Student: A glutamate on one helix of this target, a thermonuclease family protein from Brachyspira, meets all three binding loops of a nanobody.

The target is: MDGDTISYNNNLYRFIGIDAPELEQVYGKEARDYVSNLIKNSDKVSMLVSSYDIFDRILCHVLIDDVPLAYYMIEEKLAKETVLKYGDNGFSEIASNIVYLSKFQGRRKFTDPARYRRENR

The starting nanobody is: QVQLQESGGGLVQAGGSLRLSCAASGHTLSVFGMGWFRQAPGKEREFVGAIKQYSGSTSYADSVKDRFTISRDNAKNTVYLEMNNLKPEDTAVYYCAALVSTDGDRSLPSDYDYWGQGTQVTVSS

Predicted complex (target, then binder):
Amino acid sequence: MDGDTISYNNNLYRFIGIDAPELEQVYGKEARDYVSNLIKNSDKVSMLVSSYDIFDRILCHVLIDDVPLAYYMIEEKLAKETVLKYGDNGFSEIASNIVYLSKFQGRRKFTDPARYRRENR
Amino acid sequence: QVQLQESGGGLVQAGGSLRLSCAASGHTLSVFGMGWFRQAPGKEREFVGAIKQYSGSTSYADSVKDRFTISRDNAKNTVYLEMNNLKPEDTAVYYCAALVSTDGDRSLPSDYDYWGQGTQVTVSS
Repeated sequence: MDGDTISYNNNLYRFIGIDAPELEQVYGKEARDYVSNLIKNSDKVSMLVSSYDIFDRILCHVLIDDVPLAYYMIEEKLAKETVLKYGDNGFSEIASNIVYLSKFQGRRKFTDPARYRRENR
Repeated sequence: QVQLQESGGGLVQAGGSLRLSCAASGHTLSVFGMGWFRQAPGKEREFVGAIKQYSGSTSYADSVKDRFTISRDNAKNTVYLEMNNLKPEDTAVYYCAALVSTDGDRSLPSDYDYWGQGTQVTVSS
């Protein structure tokens, strides 16, 4: 779907701890394509499911070869950290690492997706 | 703190091959990249190549492109530099370095945060 969601088997999955640019936003398609390529080119993809959000999306971490997808996205500056706003969703170690890695993330390539959504309806 | 230890240097004849290793230890979570640099006597330290931590994307200096390959063994937290078709001008002390920012220019020594002690590579004619 985009850089922080996928659709599979009639379920919507939302990647926790990060917020990627919307598809219409600058780098939105790049974030989507990067996620697709990570899944396609990996030896193993697994999920750590937390819960559902108010839109009935499954909140999860995706692991690419046993490494959280969020770390890859932070490395490429294709996602903003959201742990400080929304909490750890039950995965305190991964959440702490996302916050820590985000301290070393350079300037984001895109406007905060939450701000973009507010300004562009 | 990140500690880096190079190994695998030595004397090799022109046309030969050598593989360098860089073992990383300490607080390596925020290491977003590993780079290889080299310094010949009387010259400034020059970029050889680099690899990103998660994506594994590599880049190389033009002078070593197609002869050198960087790879990573995540289980050992080790990065390798495979050097093939070595030439006398490849003679240098080779350093590995760690970059803890996503913004750094991977080709610039000044952007790297941690350095190993170096390992000597000597290519005889």

How do they fit together?

Tutor: That is target Glu75, numbering each chain sequentially rather than by an antibody scheme. CDR2 lies along its helix, CDR1 reaches the target helix bearing Tyr100, Leu101 and Phe104, and CDR3 meets the loop beyond. All structures and outcomes here are predictions, and experiments might disagree. Each step changes the parent sequence, meaning the best design so far.

Student: What does L29H/Q53Y/Y54N do to the strength of the complex?

Tutor: It is predicted to weaken it greatly. Binder Leu29 originally rests against target Asn97, Tyr100 and Leu101, while binder Gln53 and Tyr54 form backbone hydrogen bonds to Glu75. The variant has no reliable placement, and no single change can be blamed.

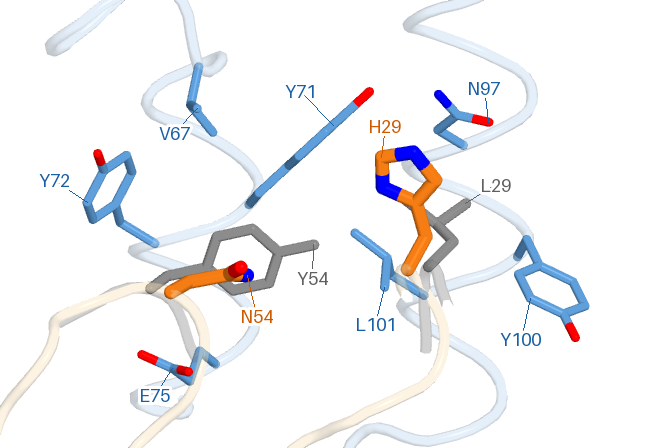
Y54N and L29H overlaid on the parent pose, with old side chains gray, new ones orange, and target residues, including Tyr71 and Tyr100, blue. Here and below, any dashes link polar atoms that lie close in one sampled model; the text counts only contacts that most of the models share.

Student: Were the binder to carry Y54D, how would it fare?

Tutor: Likely far worse. In CDR2, Tyr54 lies against target Val67, Tyr71, Tyr72 and Glu75. Aspartate removes the ring and brings negative charge near Glu75, which may explain why no convincing pose remains.

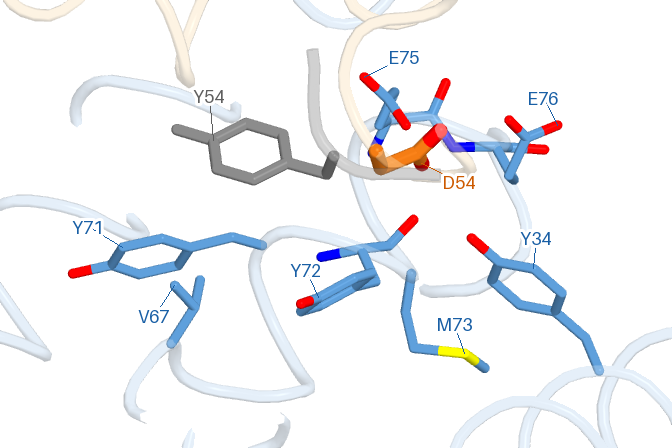
Y54D overlaid on the parent pose near target Tyr71, Tyr72 and Glu75.

Student: Is binding impaired by K52I?

Tutor: Yes, severely, in the prediction. Lys52 in CDR2 touches target Glu75 and forms a salt bridge with target Glu76. Isoleucine cannot pair with either acid, and the docking becomes uncertain.

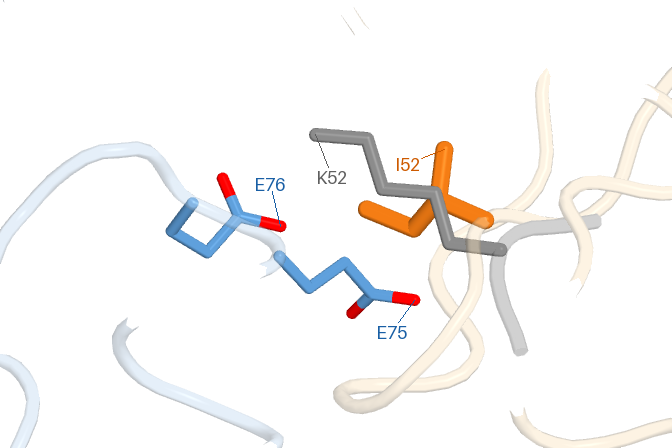
K52I overlaid on the parent pose beside target Glu75 and Glu76.

Student: Is the F32Y variant a stronger or weaker binder than the parent sequence?

Tutor: Much weaker, as modelled. Phe32 in CDR1 nestles among target Ile74, Glu75, Leu101 and Phe104. Tyrosine gives no dependable pose, perhaps because its hydroxyl lacks room or a partner there.

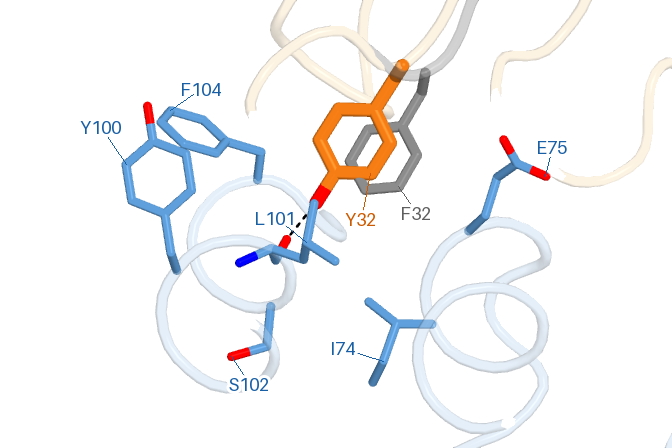
F32Y among target Ile74, Glu75, Leu101 and Phe104.

Student: Which way does F32S shift affinity?

Tutor: Downward; predicted affinity drops sharply. Small, polar serine probably leaves the ring's hydrophobic niche empty, and the binder finds no clear position.

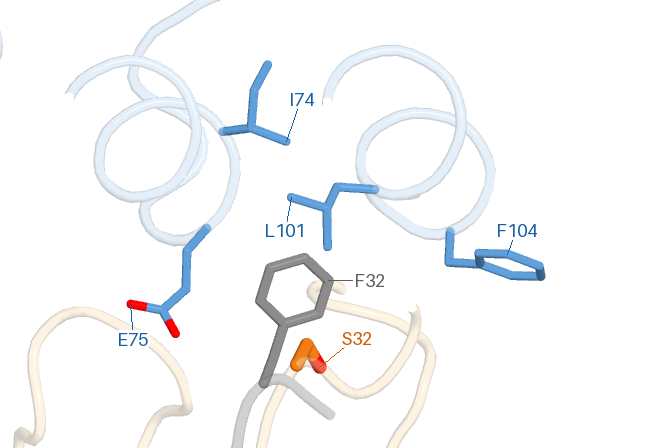
F32S with target Ile74, Glu75, Leu101 and Phe104.

Student: Would the L29E variant outcompete the parent sequence?

Tutor: No, it is expected to lose badly. Glutamate puts a charge where CDR1's leucine covers target Tyr100 and Leu101, presumably a costly place to shed water. No trustworthy pose emerges.

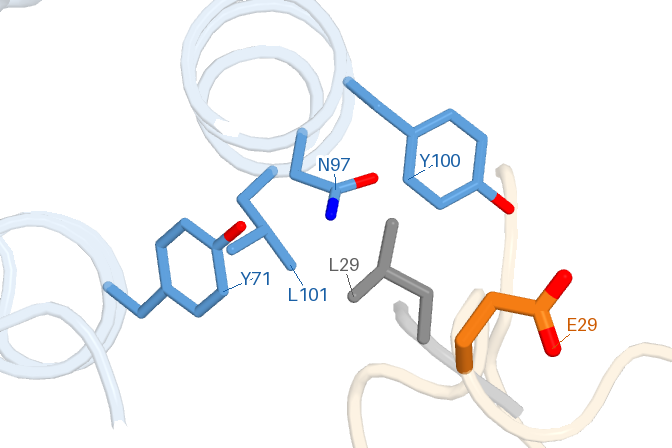
L29E near target Asn97, Tyr100 and Leu101.

Student: What does D103E do to the strength of the complex?

Tutor: It weakens it, by prediction. Asp103 in CDR3 forms a salt bridge with target Lys77, touches Gly106 and hydrogen bonds to the Arg107 backbone. Glutamate keeps only the Gly106 contact, and binder Thr102 switches its hydrogen bond from Gly106 to Gln105. The charge is unchanged, so the extra length is the likely problem.

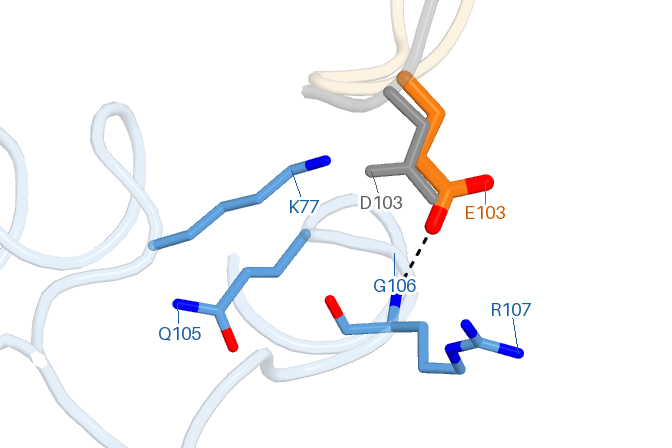
D103E with target Lys77, Gly106 and Arg107.

Student: Were the binder to carry S30H/Q53Y/T102N, how would it fare?

Tutor: Likely better, and this becomes the parent sequence. Binder His30 touches target Tyr100 and Phe104 as serine does, and binder Tyr53 retains the backbone bond to Glu75. In CDR3, Asn102 trades threonine's hydrogen bond to the target Gly106 backbone for bonds to the Glu75 and Gln105 backbones. That bridge may help, but this step cannot separate the changes.

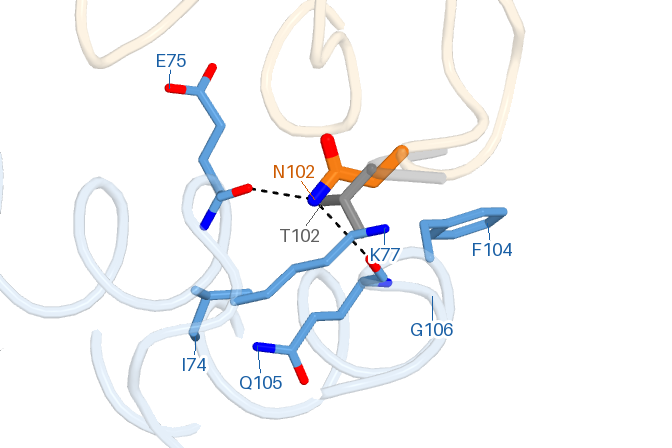
T102N among target Glu75, Phe104, Gln105 and Gly106.

Student: Is binding impaired by S101Q?

Tutor: Not at all; predicted binding is greatly enhanced, and the change joins the parent sequence. Either residue at this CDR3 position only grazes target Phe104. Neighbouring binder Val100 now settles against that ring, so the loop may sit better, though the contacts hardly explain so large a gain.

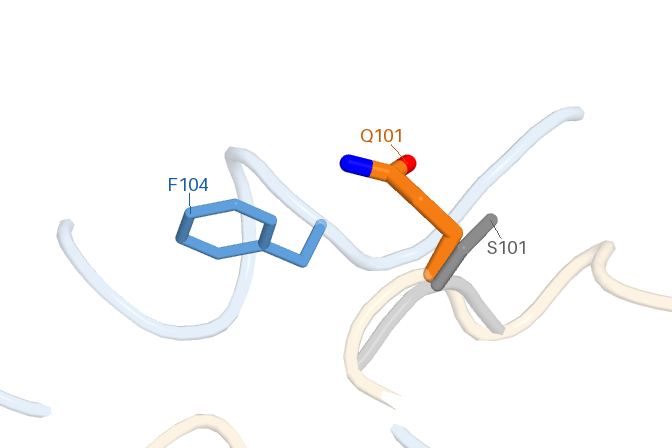
S101Q beside target Phe104.

Student: Is the F32K variant stronger or weaker than the parent sequence?

Tutor: Far weaker, as computed. Lysine replaces the ring lying against target Leu101 and Phe104 with a flexible, charged chain that is probably hard to bury. Its placement is unresolved.

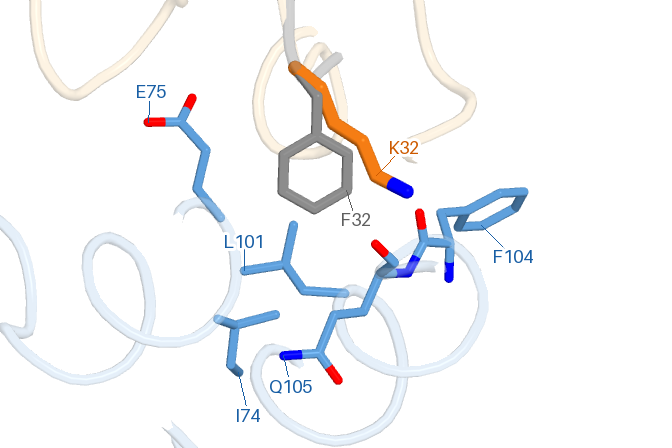
F32K overlaid on the parent pose near target Glu75, Leu101 and Phe104.

Student: Which way does H30L/F32D/Y54H shift affinity?

Tutor: Steeply downward, in the model. The binder gives up His30 beside target Tyr100 and alters both rings flanking target Glu75, leaving no credible pose. Aspartate in the hydrophobic niche is a suspect, but it is not tested alone.

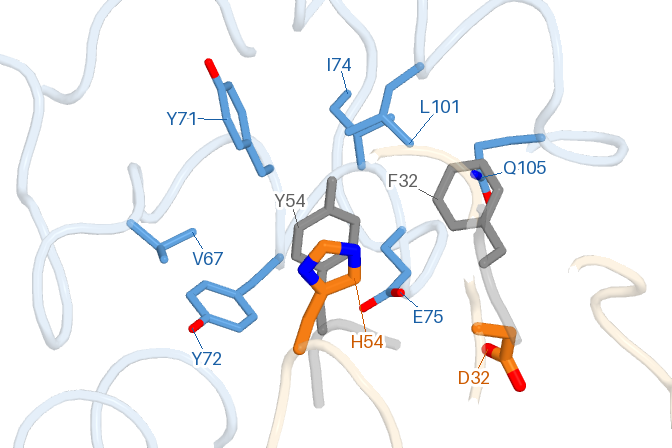
Y54H and F32D with target Tyr71, Ile74, Glu75 and Leu101.

Student: Would the N102D variant outcompete the parent sequence?

Tutor: No, it is predicted to lose heavily. Binder Asn102 bonds to the target backbone at Glu75 and Gln105. Aspartate has a similar shape but is charged and cannot donate side-chain hydrogen bonds to carbonyls, plausibly why the complex becomes ill defined.

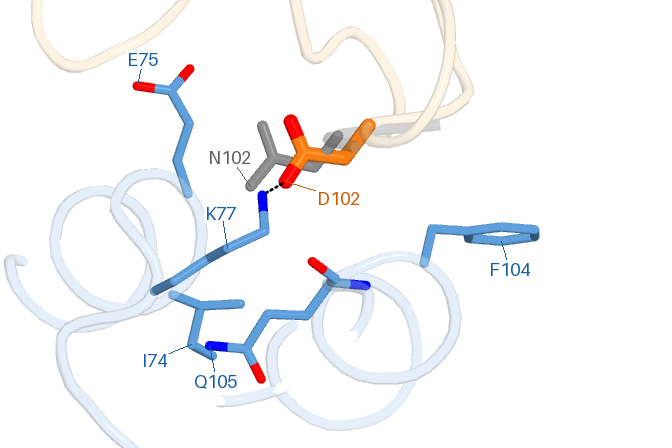
N102D near target Glu75, Lys77 and Gln105.

Student: What does N102T do to the strength of the complex?

Tutor: It greatly weakens the modelled complex. Threonine keeps bonds to the target's Phe104 and Gln105 backbones but misses that of Glu75. Binder Lys52 and Ser55 also lose contacts with Glu75, and Val100 loses its packing against Phe104. This reversal isolates the value of asparagine in the present parent sequence.

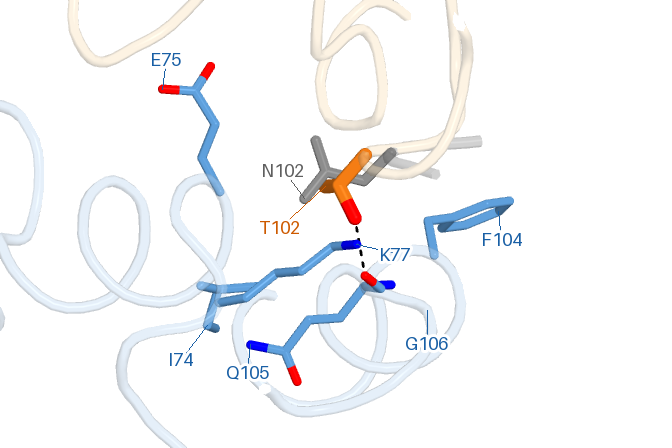
N102T with target Glu75, Phe104 and Gln105.

Student: Were the binder to carry F32I, how would it fare?

Tutor: Likely much worse. Isoleucine is hydrophobic, yet yields no settled pose. The space beside target Leu101 and Phe104 seems to need phenylalanine's flat, nonpolar ring.

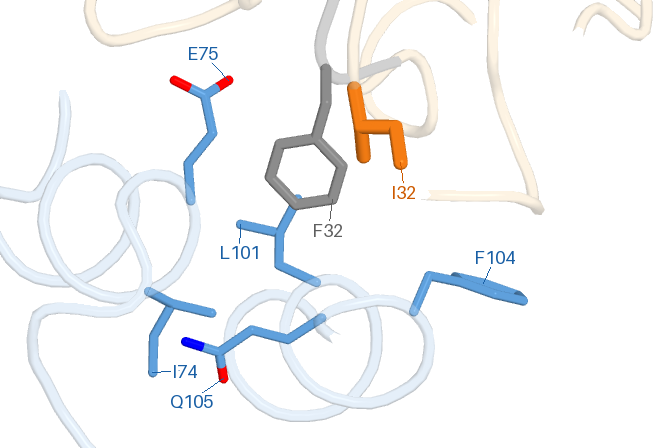
F32I among target Ile74, Leu101 and Phe104.

Student: Is binding impaired by Y54L?

Tutor: Yes, predicted binding suffers greatly. Leucine probably cannot match tyrosine's broad face against target Val67, Tyr71 and Tyr72, and the binder cannot be placed reliably.

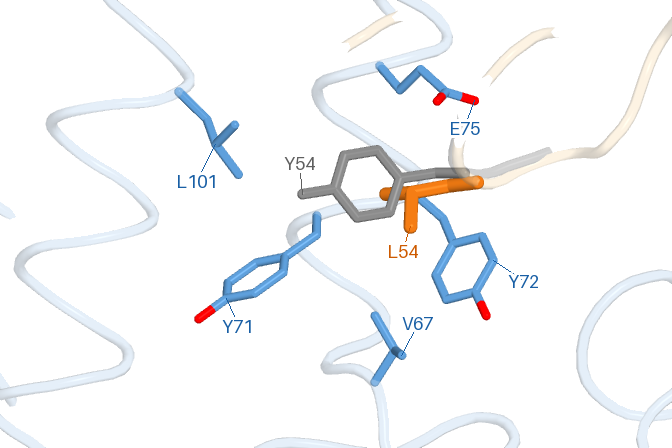
Y54L near target Val67, Tyr71 and Tyr72.

Student: Is the Y54F/Q101S/N102T variant stronger or weaker than the parent sequence?

Tutor: Much weaker, by prediction. Binder Phe54 keeps tyrosine's contacts and adds target Leu101. However, binder Thr102 lacks asparagine's bonds to target Glu75, Phe104 and Gln105, bonding to Gly106 instead, while binder Ser101 still only brushes Phe104. The two reversals could account for the drop, so phenylalanine's own effect stays unknown.

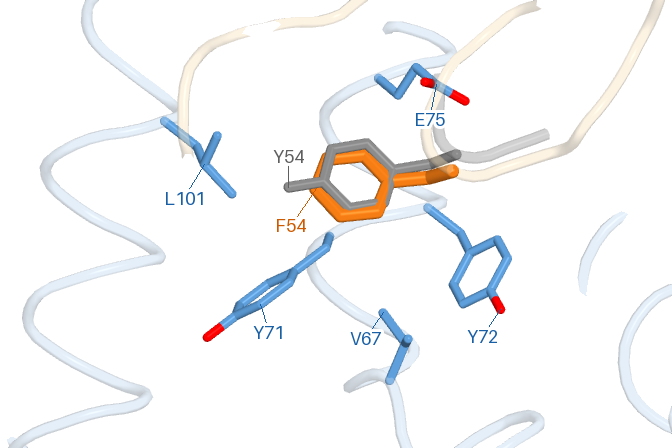
Y54F with target Val67, Tyr71, Tyr72 and Leu101.

Student: Which way does L29V shift affinity?

Tutor: Upward; predicted affinity rises, and the change is kept. Valine only skims target Asn97 and Leu101, giving up leucine's closer packing. Meanwhile binder His30 leaves target Phe104 and hydrogen bonds to Asn97, binder Phe32 reaches target Gln105, and binder Tyr54 reaches Leu101. A smaller nonpolar residue may let these neighbours settle closer.

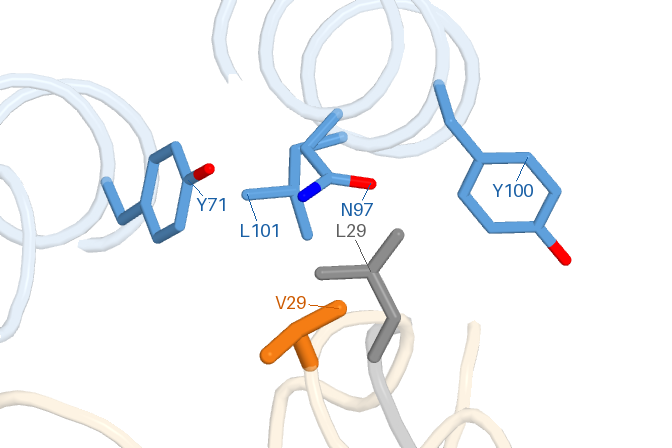
L29V beside target Asn97, Tyr100 and Leu101.

Student: Which design comes out best overall?

Tutor: The one carrying L29V/S30H/Q53Y/S101Q/T102N, predicted to bind far better than the start, with a confidently modelled interface.

Its sequence is: QVQLQESGGGLVQAGGSLRLSCAASGHTVHVFGMGWFRQAPGKEREFVGAIKYYSGSTSYADSVKDRFTISRDNAKNTVYLEMNNLKPEDTAVYYCAALVQNDGDRSLPSDYDYWGQGTQVTVSS

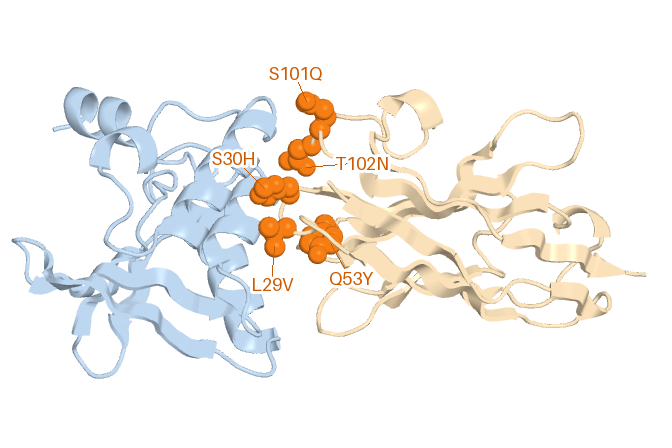
The whole final complex, with the target pale blue, the binder pale orange and side chains that differ from the start as orange spheres.

Student: What does this target want from a binder?

Tutor: The predictions favor two binder rings around target Glu75: phenylalanine at 32, against Ile74, Leu101 and Phe104, and tyrosine at 54, against Val67, Tyr71 and Tyr72. They also favor well-placed polar partners: binder Lys52 for target Glu76, binder Asp103 for target Lys77, and binder Asn102 bridging the target backbone, while CDR2's backbone holds Glu75. At the edges, they prefer glutamine at binder position 101 and valine at 29. Binder His30 and Tyr53 are compatible, though their separate contributions are unknown.

They disfavor charge at 29 or 32, even an added hydroxyl at 32, nonaromatic replacements at 32 or 54, a hydrophobe in place of Lys52, aspartate or threonine at 102, and a longer acid at 103.